The target was ferrous iron transport protein A from Pseudomonadaceae.

Target sequence: MHDLQAQRRYRIAGYRPGIGAAFRQRLFSMGLLPGAELQVRRVAPLGDPVQVDTRQCSLVLRRRDLAFLQLTPQD

Starting antibody Fv, numbered sequentially along each chain: VH: EVQLVESGGGLVQPGRSLTLSCGASGFTFSDSDMHWVRQAPGKGLEWVSGIYAYIGKSGYADSVKGRFIISRDNAKNSLYLHMRSLTAEDTALYYCAKDEYELGRLGGNLAYWGQGTLVTVSS VL: QSVLTQPPSVSAAPGQKVAISCSGSTSNTGVGAFSWYQQFPGTAPKLLLYDNNKRPSGIPDRFSGSKSGTSATLGITGLQTGDEAVYFCSTFDFDLSILLFGGGTKLTVL

Computed backbone of the complex, before any changes:
Amino acid sequence: MHDLQAQRRYRIAGYRPGIGAAFRQRLFSMGLLPGAELQVRRVAPLGDPVQVDTRQCSLVLRRRDLAFLQLTPQD
Amino acid sequence: EVQLVESGGGLVQPGRSLTLSCGASGFTFSDSDMHWVRQAPGKGLEWVSGIYAYIGKSGYADSVKGRFIISRDNAKNSLYLHMRSLTAEDTALYYCAKDEYELGRLGGNLAYWGQGTLVTVSS
Amino acid sequence: QSVLTQPPSVSAAPGQKVAISCSGSTSNTGVGAFSWYQQFPGTAPKLLLYDNNKRPSGIPDRFSGSKSGTSATLGITGLQTGDEAVYFCSTFDFDLSILLFGGGTKLTVL
């Protein structure tokens, strides 16, 4: 979702159609899997990239990465 | 095989404009972030501009903001750098480079470069 | 604006090892991964390392990299005269959404 907001938490509801198997496995291995939570820490001034925290680590992701995640806001 | 071929360089007078082109093949151009990097004679590498495919936005080094515009034509697999108000400090070999995207990592992984096109700004 | 600082030059004898430092000026340069480029005179830069320490196909394992905070290090062991080149670090500046290059380090193998 391109409407990600800094300091917001999201739950990963699933992966979107069209994601390749290899890409899905990499997301999974990084803790970006259905049921997991992520928190958007901050968004760069151009709107990309986005710094997110998971339970496992802190990551910097492009919106193109996040576009494959079905995200539900948690507040 | 990824190929990048720059063209459009030449000798120009200060204050004039010039457009550089980069023809791309061997990959899905429309999905790729692309960059211009320049190198003044005897100097290091300077990132000039990049165009980010997914968000449709472009970034610029402070030294060229307001004077240079990066653009792409996905139908022609071509990247452009439109340069205006050129000065002697813009004299450089201009490279086209492809960003090699990886999950969880920022761009700047420029695995493929052209051979460069020389721009000389001189009176 | 963020800056990547490299020593202007380093030198060592064949067979020895060398480390080339790359220091970022702000925390924004520590958010992303570092890449390293090798450039011989008259040629385009060549990607040497990406994602801090990963080697593209064809790069021997005597080239290694590491990251600590906003700084990165390129290590070269078993130096050969053919390693004489200029080495550039690069990383992404989060606040500007742009790439940065260090000033480059000229390696001389004596």
């Amino acid at each position: 979702m391109h409407d990600l907001q800094a300091q917001r938490r999201y739950r990963i509801a699933g992966y979107r159609p069209g994601i390749g198997a290899a890409f899905r496995q990499r997301l999974f291995s990084m803790g970006l899997l259905p049921g997991a939570e992520l928190q958007v820490r901050r968004v760069a001034p151009l709107g990309d990239p986005v710094q997110v925290d998971t339970r496992q680590c802190s990551l910097v992701l492009r919106r193109r990465d996040l576009a494959f995640l079905q995200l539900t806001p948690q507040d | 095989e990824v190929q990048l071929v720059e063209s459009g360089g030449g000798l120009v007078q200060p204050g004039r404009s010039l457009t550089l082109s980069c023809g791309a093949s061997g990959f899905t151009f429309s999905d790729s972030d692309m960059h211009w990097v320049r190198q003044a004679p005897g100097k290091g590498l300077e990132w000039v501009s990049g165009i980010y495919a997914y968000i449709g936005k472009s970034g610029y080094a402070d030294s060229v903001k307001g004077r240079f515009i990066i653009s792409r034509d996905n139908a022609k697999n071509s990247l452009y750098l439109h340069m205006r108000s050129l000065t002697a400090e813009d004299t450089a070999l201009y490279y086209c480079a492809k960003d090699e995207y990886e999950l969880g990592r920022l761009g700047g992984n420029l695995a493929y470069w052209g051979q460069g096109t020389l721009v000389t700004v001189s009176s | 604006q963020s800056v990547l600082t490299q020593p202007p030059s380093v030198s060592a004898a064949p067979g020895q090892k060398v480390a080339i430092s790359c220091s970022g000026s702000t925390s924004n340069t520590g958010v992303g991964a570092f890449s390293w480029y090798q450039q011989f005179p008259g040629t385009a830069p060549k990607l040497l390392l990406y994602d801090n320490n990963k080697r593209p196909s064809g790069i021997p394992d005597r080239f290694s990299g590491s990251k600590s905070g906003t700084s990165a290090t390129l290590g070269i062991t078993g130096l050969q005269t053919g390693d004489e080149a200029v080495y550039f670090c690069s990383t992404f500046d989060f606040d500007l959404s742009i790439l940065l290059f260090g000033g480059g380090t000229k390696l001389t193998v004596l």

All structures were modeled, and all binding outcomes were predicted from those models rather than measured.

## Mutant 1: VH Tyr54→Val

VH Tyr54, in CDR-H2, lay against Arg63 and Arg64 of a target helix. Our model suggested that Tyr54→Val hindered recognition of the target, and the starting Fv remained the working design. The valine could not be placed with confidence. A broad aromatic ring can lie along arginine side chains, and valine was probably too short to substitute.

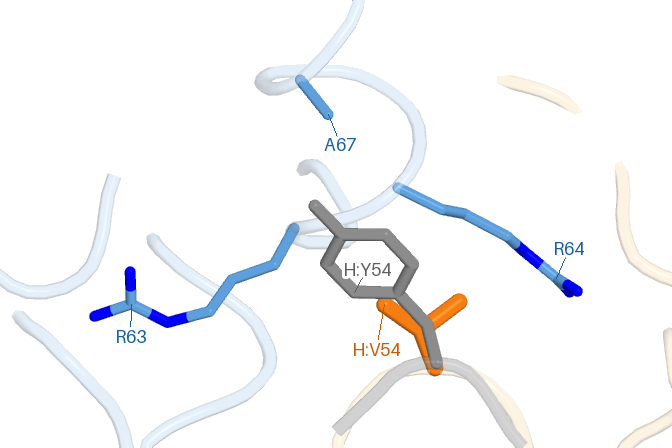
VH Tyr54→Val beside target Arg63, Arg64 and Ala67, with the old side chain gray, the new one orange and the target's residues blue. Each close-up shows one of several predicted models, with close polar atoms joined by dashes; the discussion ignores those that don't recur across predictions.

## Mutant 2: VH Tyr52→Trp

VH Tyr52, also in CDR-H2, only grazed target Arg62. Tyr52→Trp likely left complex formation about unaffected and was not kept. The indole rested on target Leu46, and VL Phe94 reached target Val50, but VL Lys54 came close to the similarly charged target Arg26. These gains and costs may have canceled.

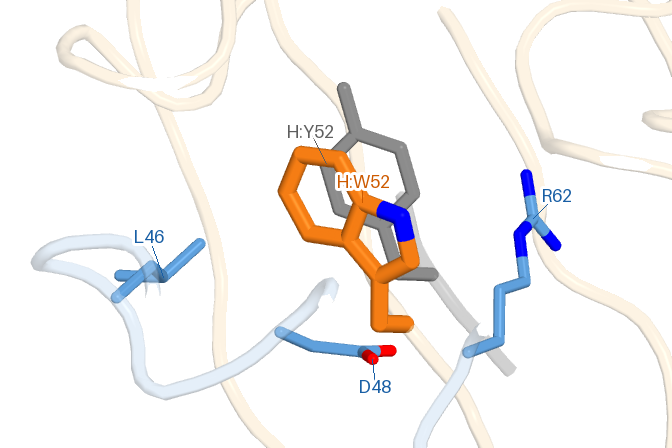
VH Tyr52→Trp with target Leu46, Asp48 and Arg62.

## Mutant 3: VL Val31→Tyr

VL Val31, in CDR-L1, touched Val60 on a target strand. Where it became tyrosine, predicted affinity was roughly preserved, and the working design stood. The tyrosine found no lasting partner, which suggested that the valine's contact had been worth little.

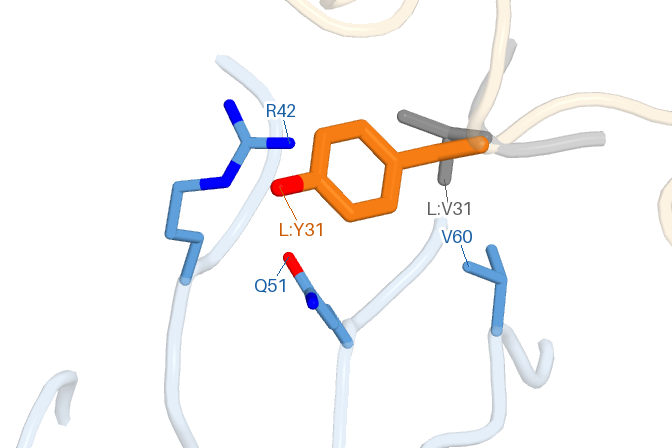
VL Val31→Tyr with target Arg42, Gln51 and Val60.

## Mutant 4: VH Leu106→Gln and VL Gly32→Met

VH Leu106, in CDR-H3, covered target Pro49 and Val60, while VL Gly32, in CDR-L1, had no stable contact. The two mutations left the Fv a stronger binder in the prediction, and this mutant became the working design.

VH Gln106 stayed against target Val60, and VL Met32 settled over both Pro49 and Val60. VL Ser97 gained a hydrogen bond to the backbone of target Leu46. A flexible, nonpolar methionine plausibly suited this hydrophobic patch, although the pair alone could not show which mutation mattered.

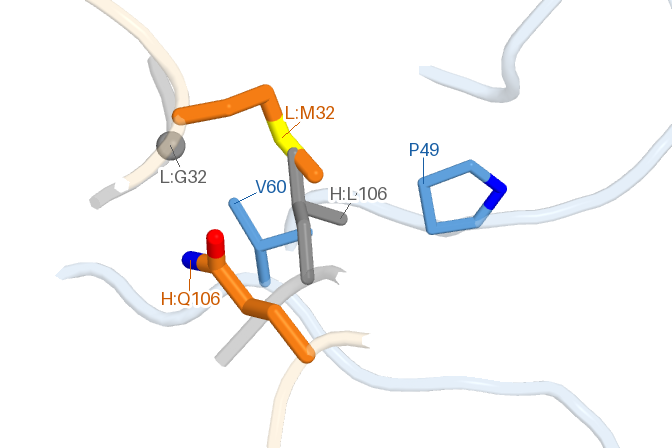
VH Leu106→Gln and VL Gly32→Met with target Pro49 and Val60.

## Mutant 5: VL Thr29→Ile

VL Thr29, in CDR-L1, made no persistent contact with the target. With isoleucine in its place, the Fv was predicted to bind far better, and the mutation entered the working design.

The isoleucine also stayed clear of the target. Elsewhere, VH Lys57 met target Leu46, VL Phe94 lay against target Val60, and the VH Gln106 backbone hydrogen-bonded to target Arg62. No direct contact explained so large a gain, but the isoleucine may have helped to position the surrounding loops.

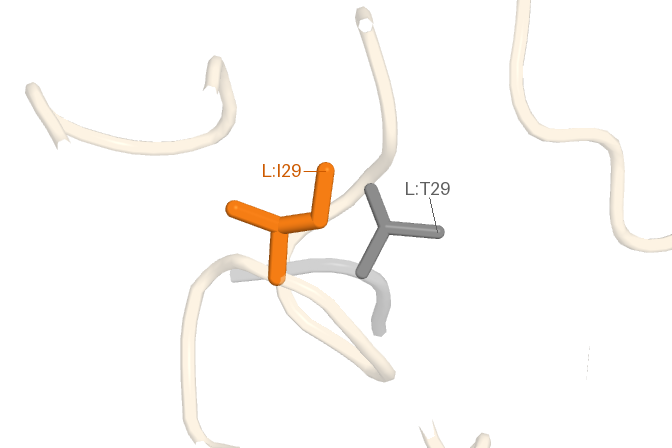
VL Thr29→Ile, with no target residue near enough to be drawn.

## Mutant 6: VH Ser58→Gln

VH Ser58, in CDR-H2, had only marginal contact with target Leu46. As a result of Ser58→Gln, computed affinity was neither appreciably gained nor lost, and serine was retained. Glutamine remained just as peripheral, and the loss of a contact between VH Tyr54 and target Met1 had no evident cost.

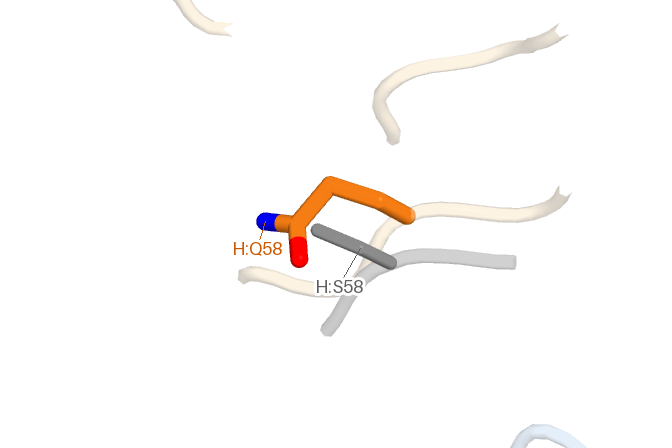
VH Ser58→Gln, with no target residue within drawing range.

## Mutant 7: VH Tyr52→Gly

In the working design, VH Tyr52 now rested on Leu46 in a target loop. Our model suggested that Tyr52→Gly severely hindered recognition, and it was not adopted. Glycine scarcely reached that leucine, and VH Tyr54 again lost target Met1. Removing the ring probably left a gap and loosened CDR-H2, consistent with the earlier tolerance of tryptophan.

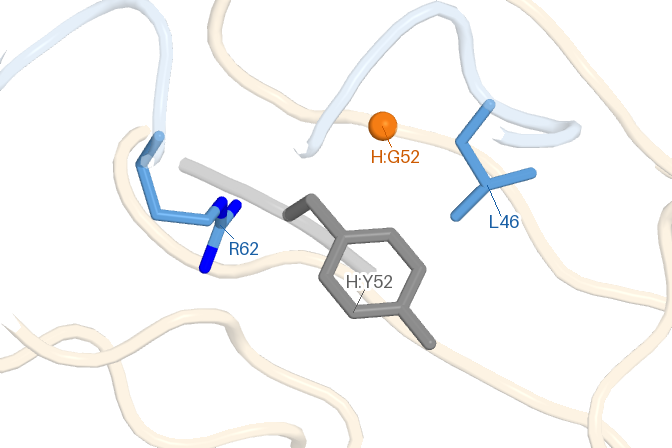
VH Tyr52→Gly with target Leu46 and Arg62.

## Mutant 8: VH Tyr52→Lys

The same tyrosine, with its ring against target Leu46, was changed to lysine. Tyr52→Lys likely disfavored complex formation, so the tyrosine stayed. The lysine formed a salt bridge with target Asp48, but neither it nor VH Lys57 held Leu46, and the VH Tyr54 contact with target Met1 disappeared. An ion pair, which must compete with water, apparently could not replace the aromatic surface.

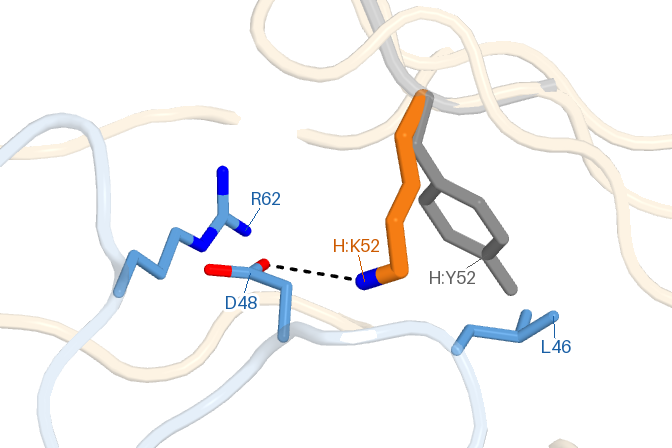
VH Tyr52→Lys with target Leu46, Asp48 and Arg62.

## Mutant 9: VL Met32→Gly

VL Met32 spanned target Pro49 and Val60. Where it reverted to glycine, predicted affinity slipped, and methionine was kept.

Glycine only brushed target Val60. VL Val31 and VL Phe92 picked up target Gln51 and Ala44, respectively, but VH Lys57 lost target Leu46, VH Leu103 lost target Phe68, and the VH Gln106 backbone lost its bond to target Arg62. This reversion isolated a contribution from the methionine, probably through covering the hydrophobic patch and steadying the heavy-chain contacts.

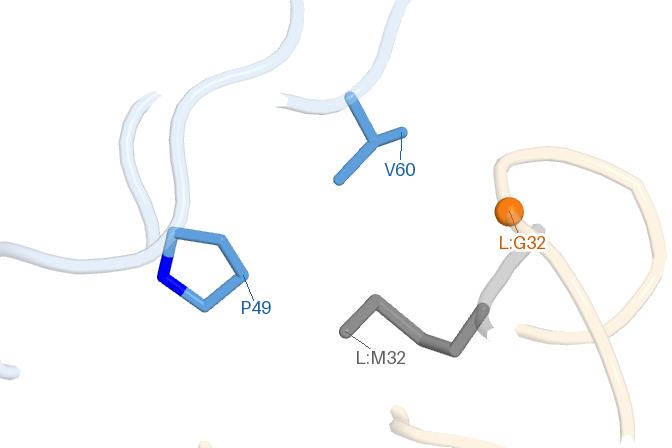
VL Met32→Gly with target Pro49 and Val60.

## Mutant 10: VH Leu103→Gln

VH Leu103, in CDR-H3, leaned on the target's helical residues Phe23 and Phe68, and its backbone hydrogen-bonded to target Arg26. Leu103→Gln left the Fv a stronger predicted binder and was carried into the working design.

Glutamine kept both phenylalanine contacts, added target Ile19, and hydrogen-bonded to the backbone of target Gly18 and Gly20. The VH Gly104 backbone took over the bond to target Arg26, while VH Gln106 exchanged its bond to target Arg62 for one to the backbone of target Val60. A site bordered by exposed backbone may have suited leucine poorly, though the gain could have come from the resettled loop as readily as from the new hydrogen bonds.

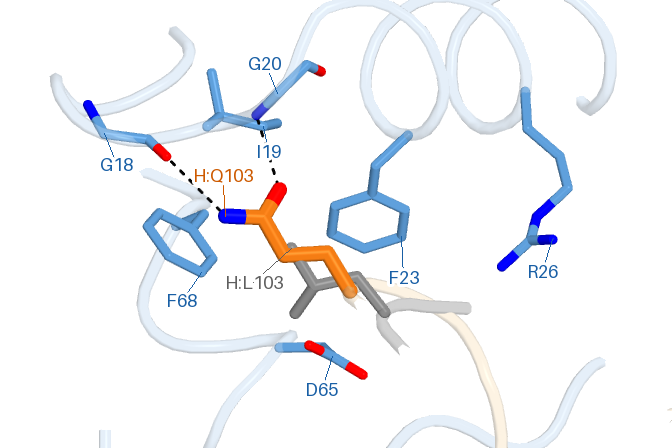
VH Leu103→Gln with target Gly18, Ile19, Gly20, Phe23, Arg26 and Phe68.

## Mutant 11: VH Glu102→Ile and VL Val31→Pro

VH Glu102, in CDR-H3, skirted target Arg62 and Asp65, and VL Val31 lightly touched target Arg42, Gln51 and Val60. With both mutations in place, the Fv was predicted to bind worse, and neither was kept.

The VH Ile102 backbone bonded to target Arg62, and VL Pro31 pressed against target Gln51 and Val60. However, VH Gln106 lost its hold on target Val60, and VL Met32 left target Pro49. The new contacts seemed to displace more useful ones, but neither mutation could be singled out.

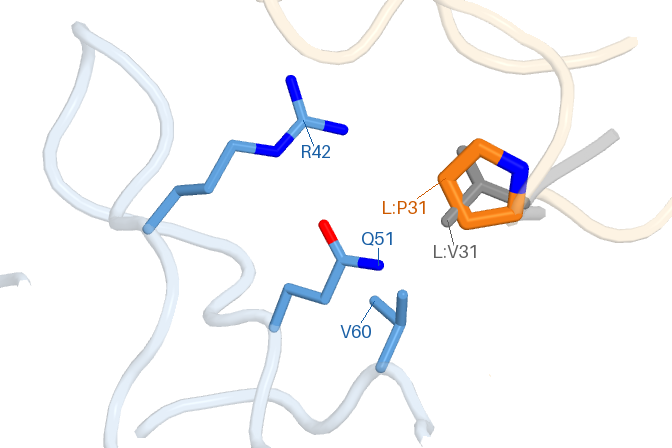
VL Val31→Pro with target Arg42, Gln51 and Val60.

## Mutant 12: VH Asp33→Ile

VH Asp33, in CDR-H1, had formed salt bridges with target Arg62 and Arg64 in the starting Fv, but now only grazed Arg62. As a result of Asp33→Ile, much of the predicted affinity was lost, and aspartate was retained.

Isoleucine was similarly distant from target Arg62, which gained a salt bridge with VH Asp99 and a hydrogen bond to the VH Gln106 backbone. These contacts did not explain the decline. The aspartate may have balanced the nearby positive charge or supported the binder's own loops.

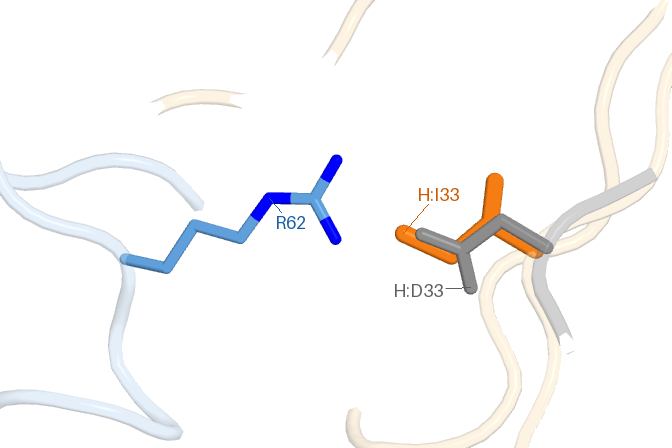
VH Asp33→Ile with target Arg62.

## Mutant 13: VH Ile55→Met

VH Ile55, in CDR-H2, sat against target Leu46 and Asp48. Our model suggested that Ile55→Met hindered recognition, and the working design was unchanged. Methionine contacted target Gly47, Asp48 and Arg63 but left Leu46, as did VH Tyr52 and VH Lys57. The compact, branched isoleucine had probably helped hold this cluster around the leucine.

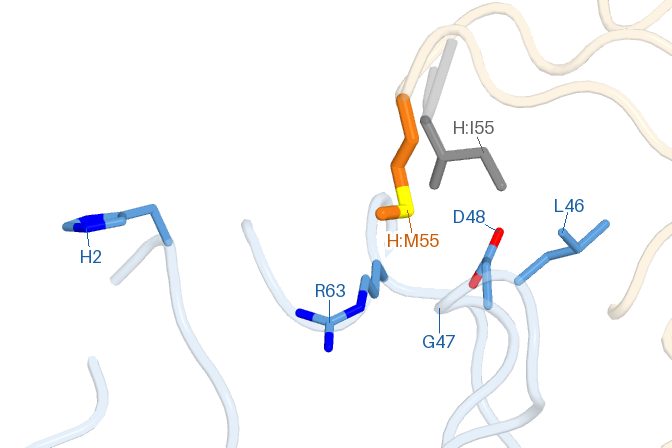
VH Ile55→Met with target Leu46, Gly47, Asp48 and Arg63.

## Mutant 14: VH Ile55→Phe and Lys57→Ile

Both CDR-H2 residues touched target Leu46, and VH Ile55 also met target Asp48. Together, the mutations likely disfavored complex formation strongly, and both were set aside.

The binder shifted on the target, with VH Phe55 against Arg63 and Arg64 and VH Ile57 against Leu46 and Asp48. VH Tyr52 lost target Leu46, VH Tyr54 lost target Arg63, and VH Gln106 lost its bond to the backbone of target Val60. The bulky ring may have competed with VH Tyr54 for the arginines, although its effect could not be separated from that of Lys57→Ile.

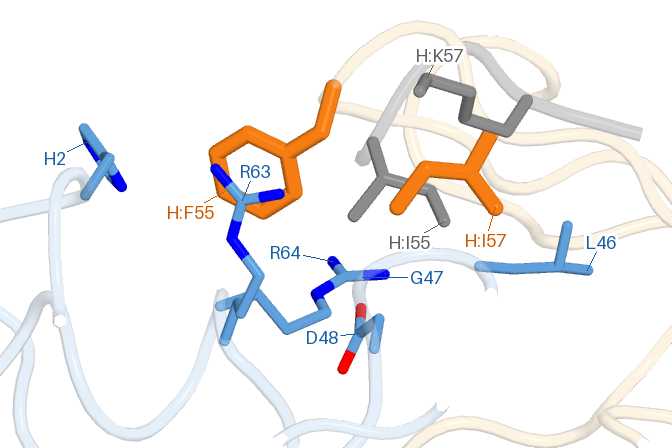
VH Ile55→Phe and Lys57→Ile with target Leu46, Asp48, Arg63 and Arg64.

## Mutant 15: VH Gln103→Pro and Arg105→Gln

VH Gln103 bonded to the backbone of target Gly18 and Gly20 and touched Ile19, Phe23 and Phe68. The VH Arg105 backbone bonded to target Arg62. Where both were replaced, computed affinity was largely preserved, and the working design was left as it was.

VH Pro103 kept only target Phe23, and VH Gln105 hovered near target Arg62 and Asp65. The VH Gln106 backbone regained its bond to target Arg62. That bond, or stiffening of CDR-H3 by proline, may have offset the losses.

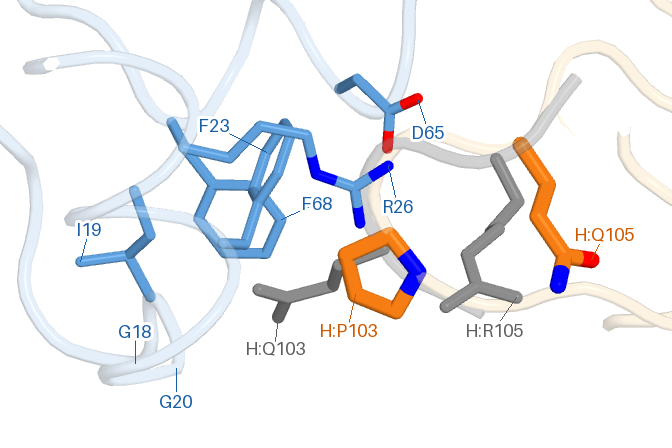
VH Gln103→Pro and Arg105→Gln with target Gly18, Ile19, Gly20, Phe23, Asp65 and Phe68.

## Mutant 16: VH Tyr54→Asp and Glu102→Arg

VH Tyr54 lay along target Arg63 and Arg64, while VH Glu102 sat at the fringe of target Arg62 and Asp65. The mutations left the Fv a weaker binder in the model and were not carried forward.

VH Asp54 touched target Arg64 and formed a salt bridge with Arg62, but also approached the negatively charged target Asp48. VH Arg102 scarcely reached target Asp65. VH Tyr52 gained contact with target Asp48, including a bond to its backbone, while VH Lys57 lost target Leu46. Loss of the ring, as in the valine mutant, and charge repulsion were plausible causes, though Glu102→Arg may have contributed.

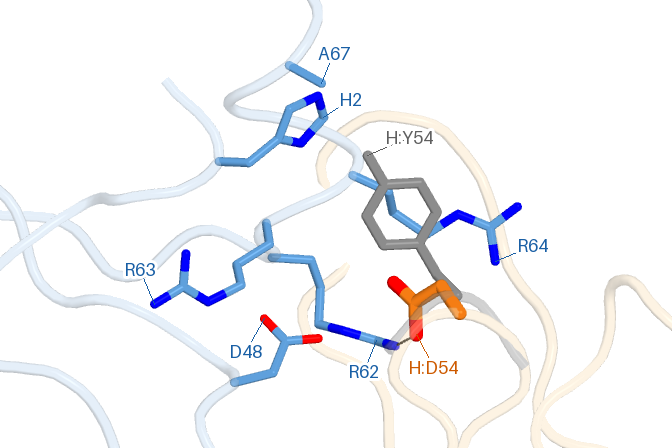
VH Tyr54→Asp with target Asp48, Arg62, Arg63 and Arg64.

## Mutant 17: VH Gln103→Pro and VL Val31→Ile

VH Gln103 linked the target's Gly18–Gly20 loop with Phe23 and Phe68, and VL Val31 skimmed target Arg42, Gln51 and Val60. With these mutations in place, the Fv was expected to bind about as well as before, and neither was adopted.

Proline again touched only target Phe23, and the bond from the VH Gln106 backbone to target Arg62 returned. VL Ile31 remained peripheral. Tolerance of proline with a different partner mutation suggested that the hydrogen bonds of VH Gln103 were replaceable.

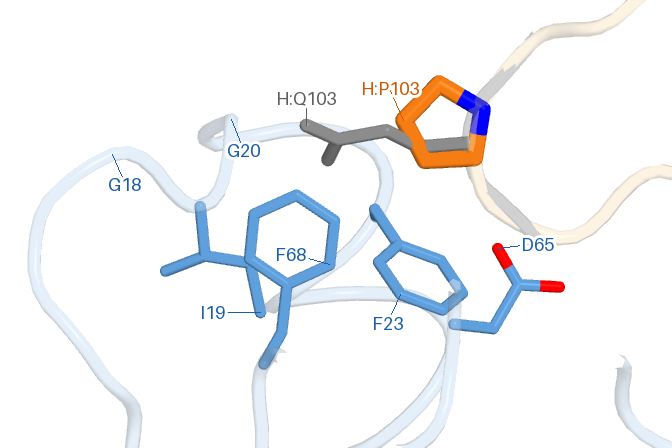
VH Gln103→Pro with target Gly18, Ile19, Gly20, Phe23 and Phe68.

## Mutant 18: VH Tyr52→Asn

The ring of VH Tyr52 lay against target Leu46. As a result of Tyr52→Asn, some predicted affinity was lost, and tyrosine was retained.

Asparagine still touched target Leu46 and hydrogen-bonded to Asp48, but VH Asp33 came close to that same carboxylate. VH Tyr54 and VH Ile55 gained contacts with target His2, while VH Ile55 lost target Asp48 and VH Gln103 lost target Gly18 and Ile19. Merely touching the leucine was evidently insufficient, and a large ring probably also kept neighboring residues in register.

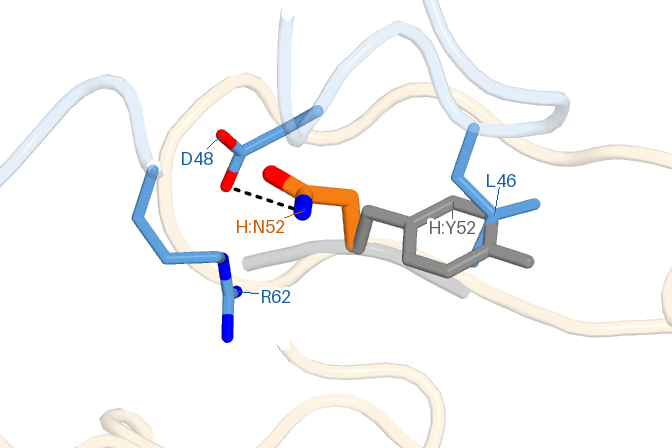
VH Tyr52→Asn with target Leu46, Asp48 and Arg62, the old binder being superimposed on the new pose.

## What the predictions favored

The best design overall was mutant 10, which carried VH Leu103→Gln and Leu106→Gln with VL Thr29→Ile and Gly32→Met. It was predicted to bind far better than the starting Fv, through a confidently modeled interface.

Final sequence: VH: EVQLVESGGGLVQPGRSLTLSCGASGFTFSDSDMHWVRQAPGKGLEWVSGIYAYIGKSGYADSVKGRFIISRDNAKNSLYLHMRSLTAEDTALYYCAKDEYEQGRQGGNLAYWGQGTLVTVSS VL: QSVLTQPPSVSAAPGQKVAISCSGSTSNIGVMAFSWYQQFPGTAPKLLLYDNNKRPSGIPDRFSGSKSGTSATLGITGLQTGDEAVYFCSTFDFDLSILLFGGGTKLTVL

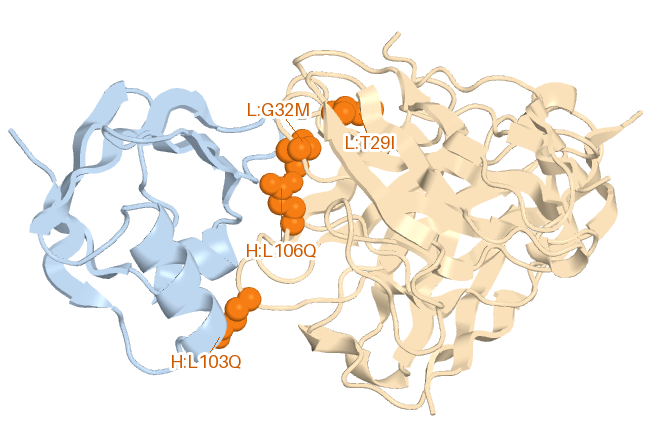
The whole final complex, with the target pale blue, the binder pale orange and the side chains that differ from the start as orange spheres.

The predictions favored nonpolar cover over target Leu46, Pro49 and Val60. Leu46 was best served by a large aromatic residue at VH 52 and isoleucine at VH 55, and Pro49 and Val60 by methionine at VL 32. VH Gln106 also met target Val60, but its benefit was never isolated. In CDR-L3, VL Phe92 and Phe94 lay on target Pro49, and VL Asp95 paired with target Arg42, though none was mutated.

Near target Arg62, Arg63 and Arg64, the models preferred tyrosine at VH 54 and aspartate at VH 33, with the untested VH Tyr101 adding a hydrogen bond to target Asp65. Beside target Phe23, glutamine at VH 103 outperformed leucine, and proline did about as well as glutamine in two double mutants. Isoleucine was strongly favored at VL 29 despite making no steady contact, whereas VH 58 accepted glutamine and VL 31 accepted tyrosine or isoleucine.

The predictions argued against trading the CDR-H2 rings for small or charged side chains, even for a new salt bridge or hydrogen bond. They also disfavored longer or bulkier residues at VH 55, and mutants that brought a carboxylate close to target Asp48.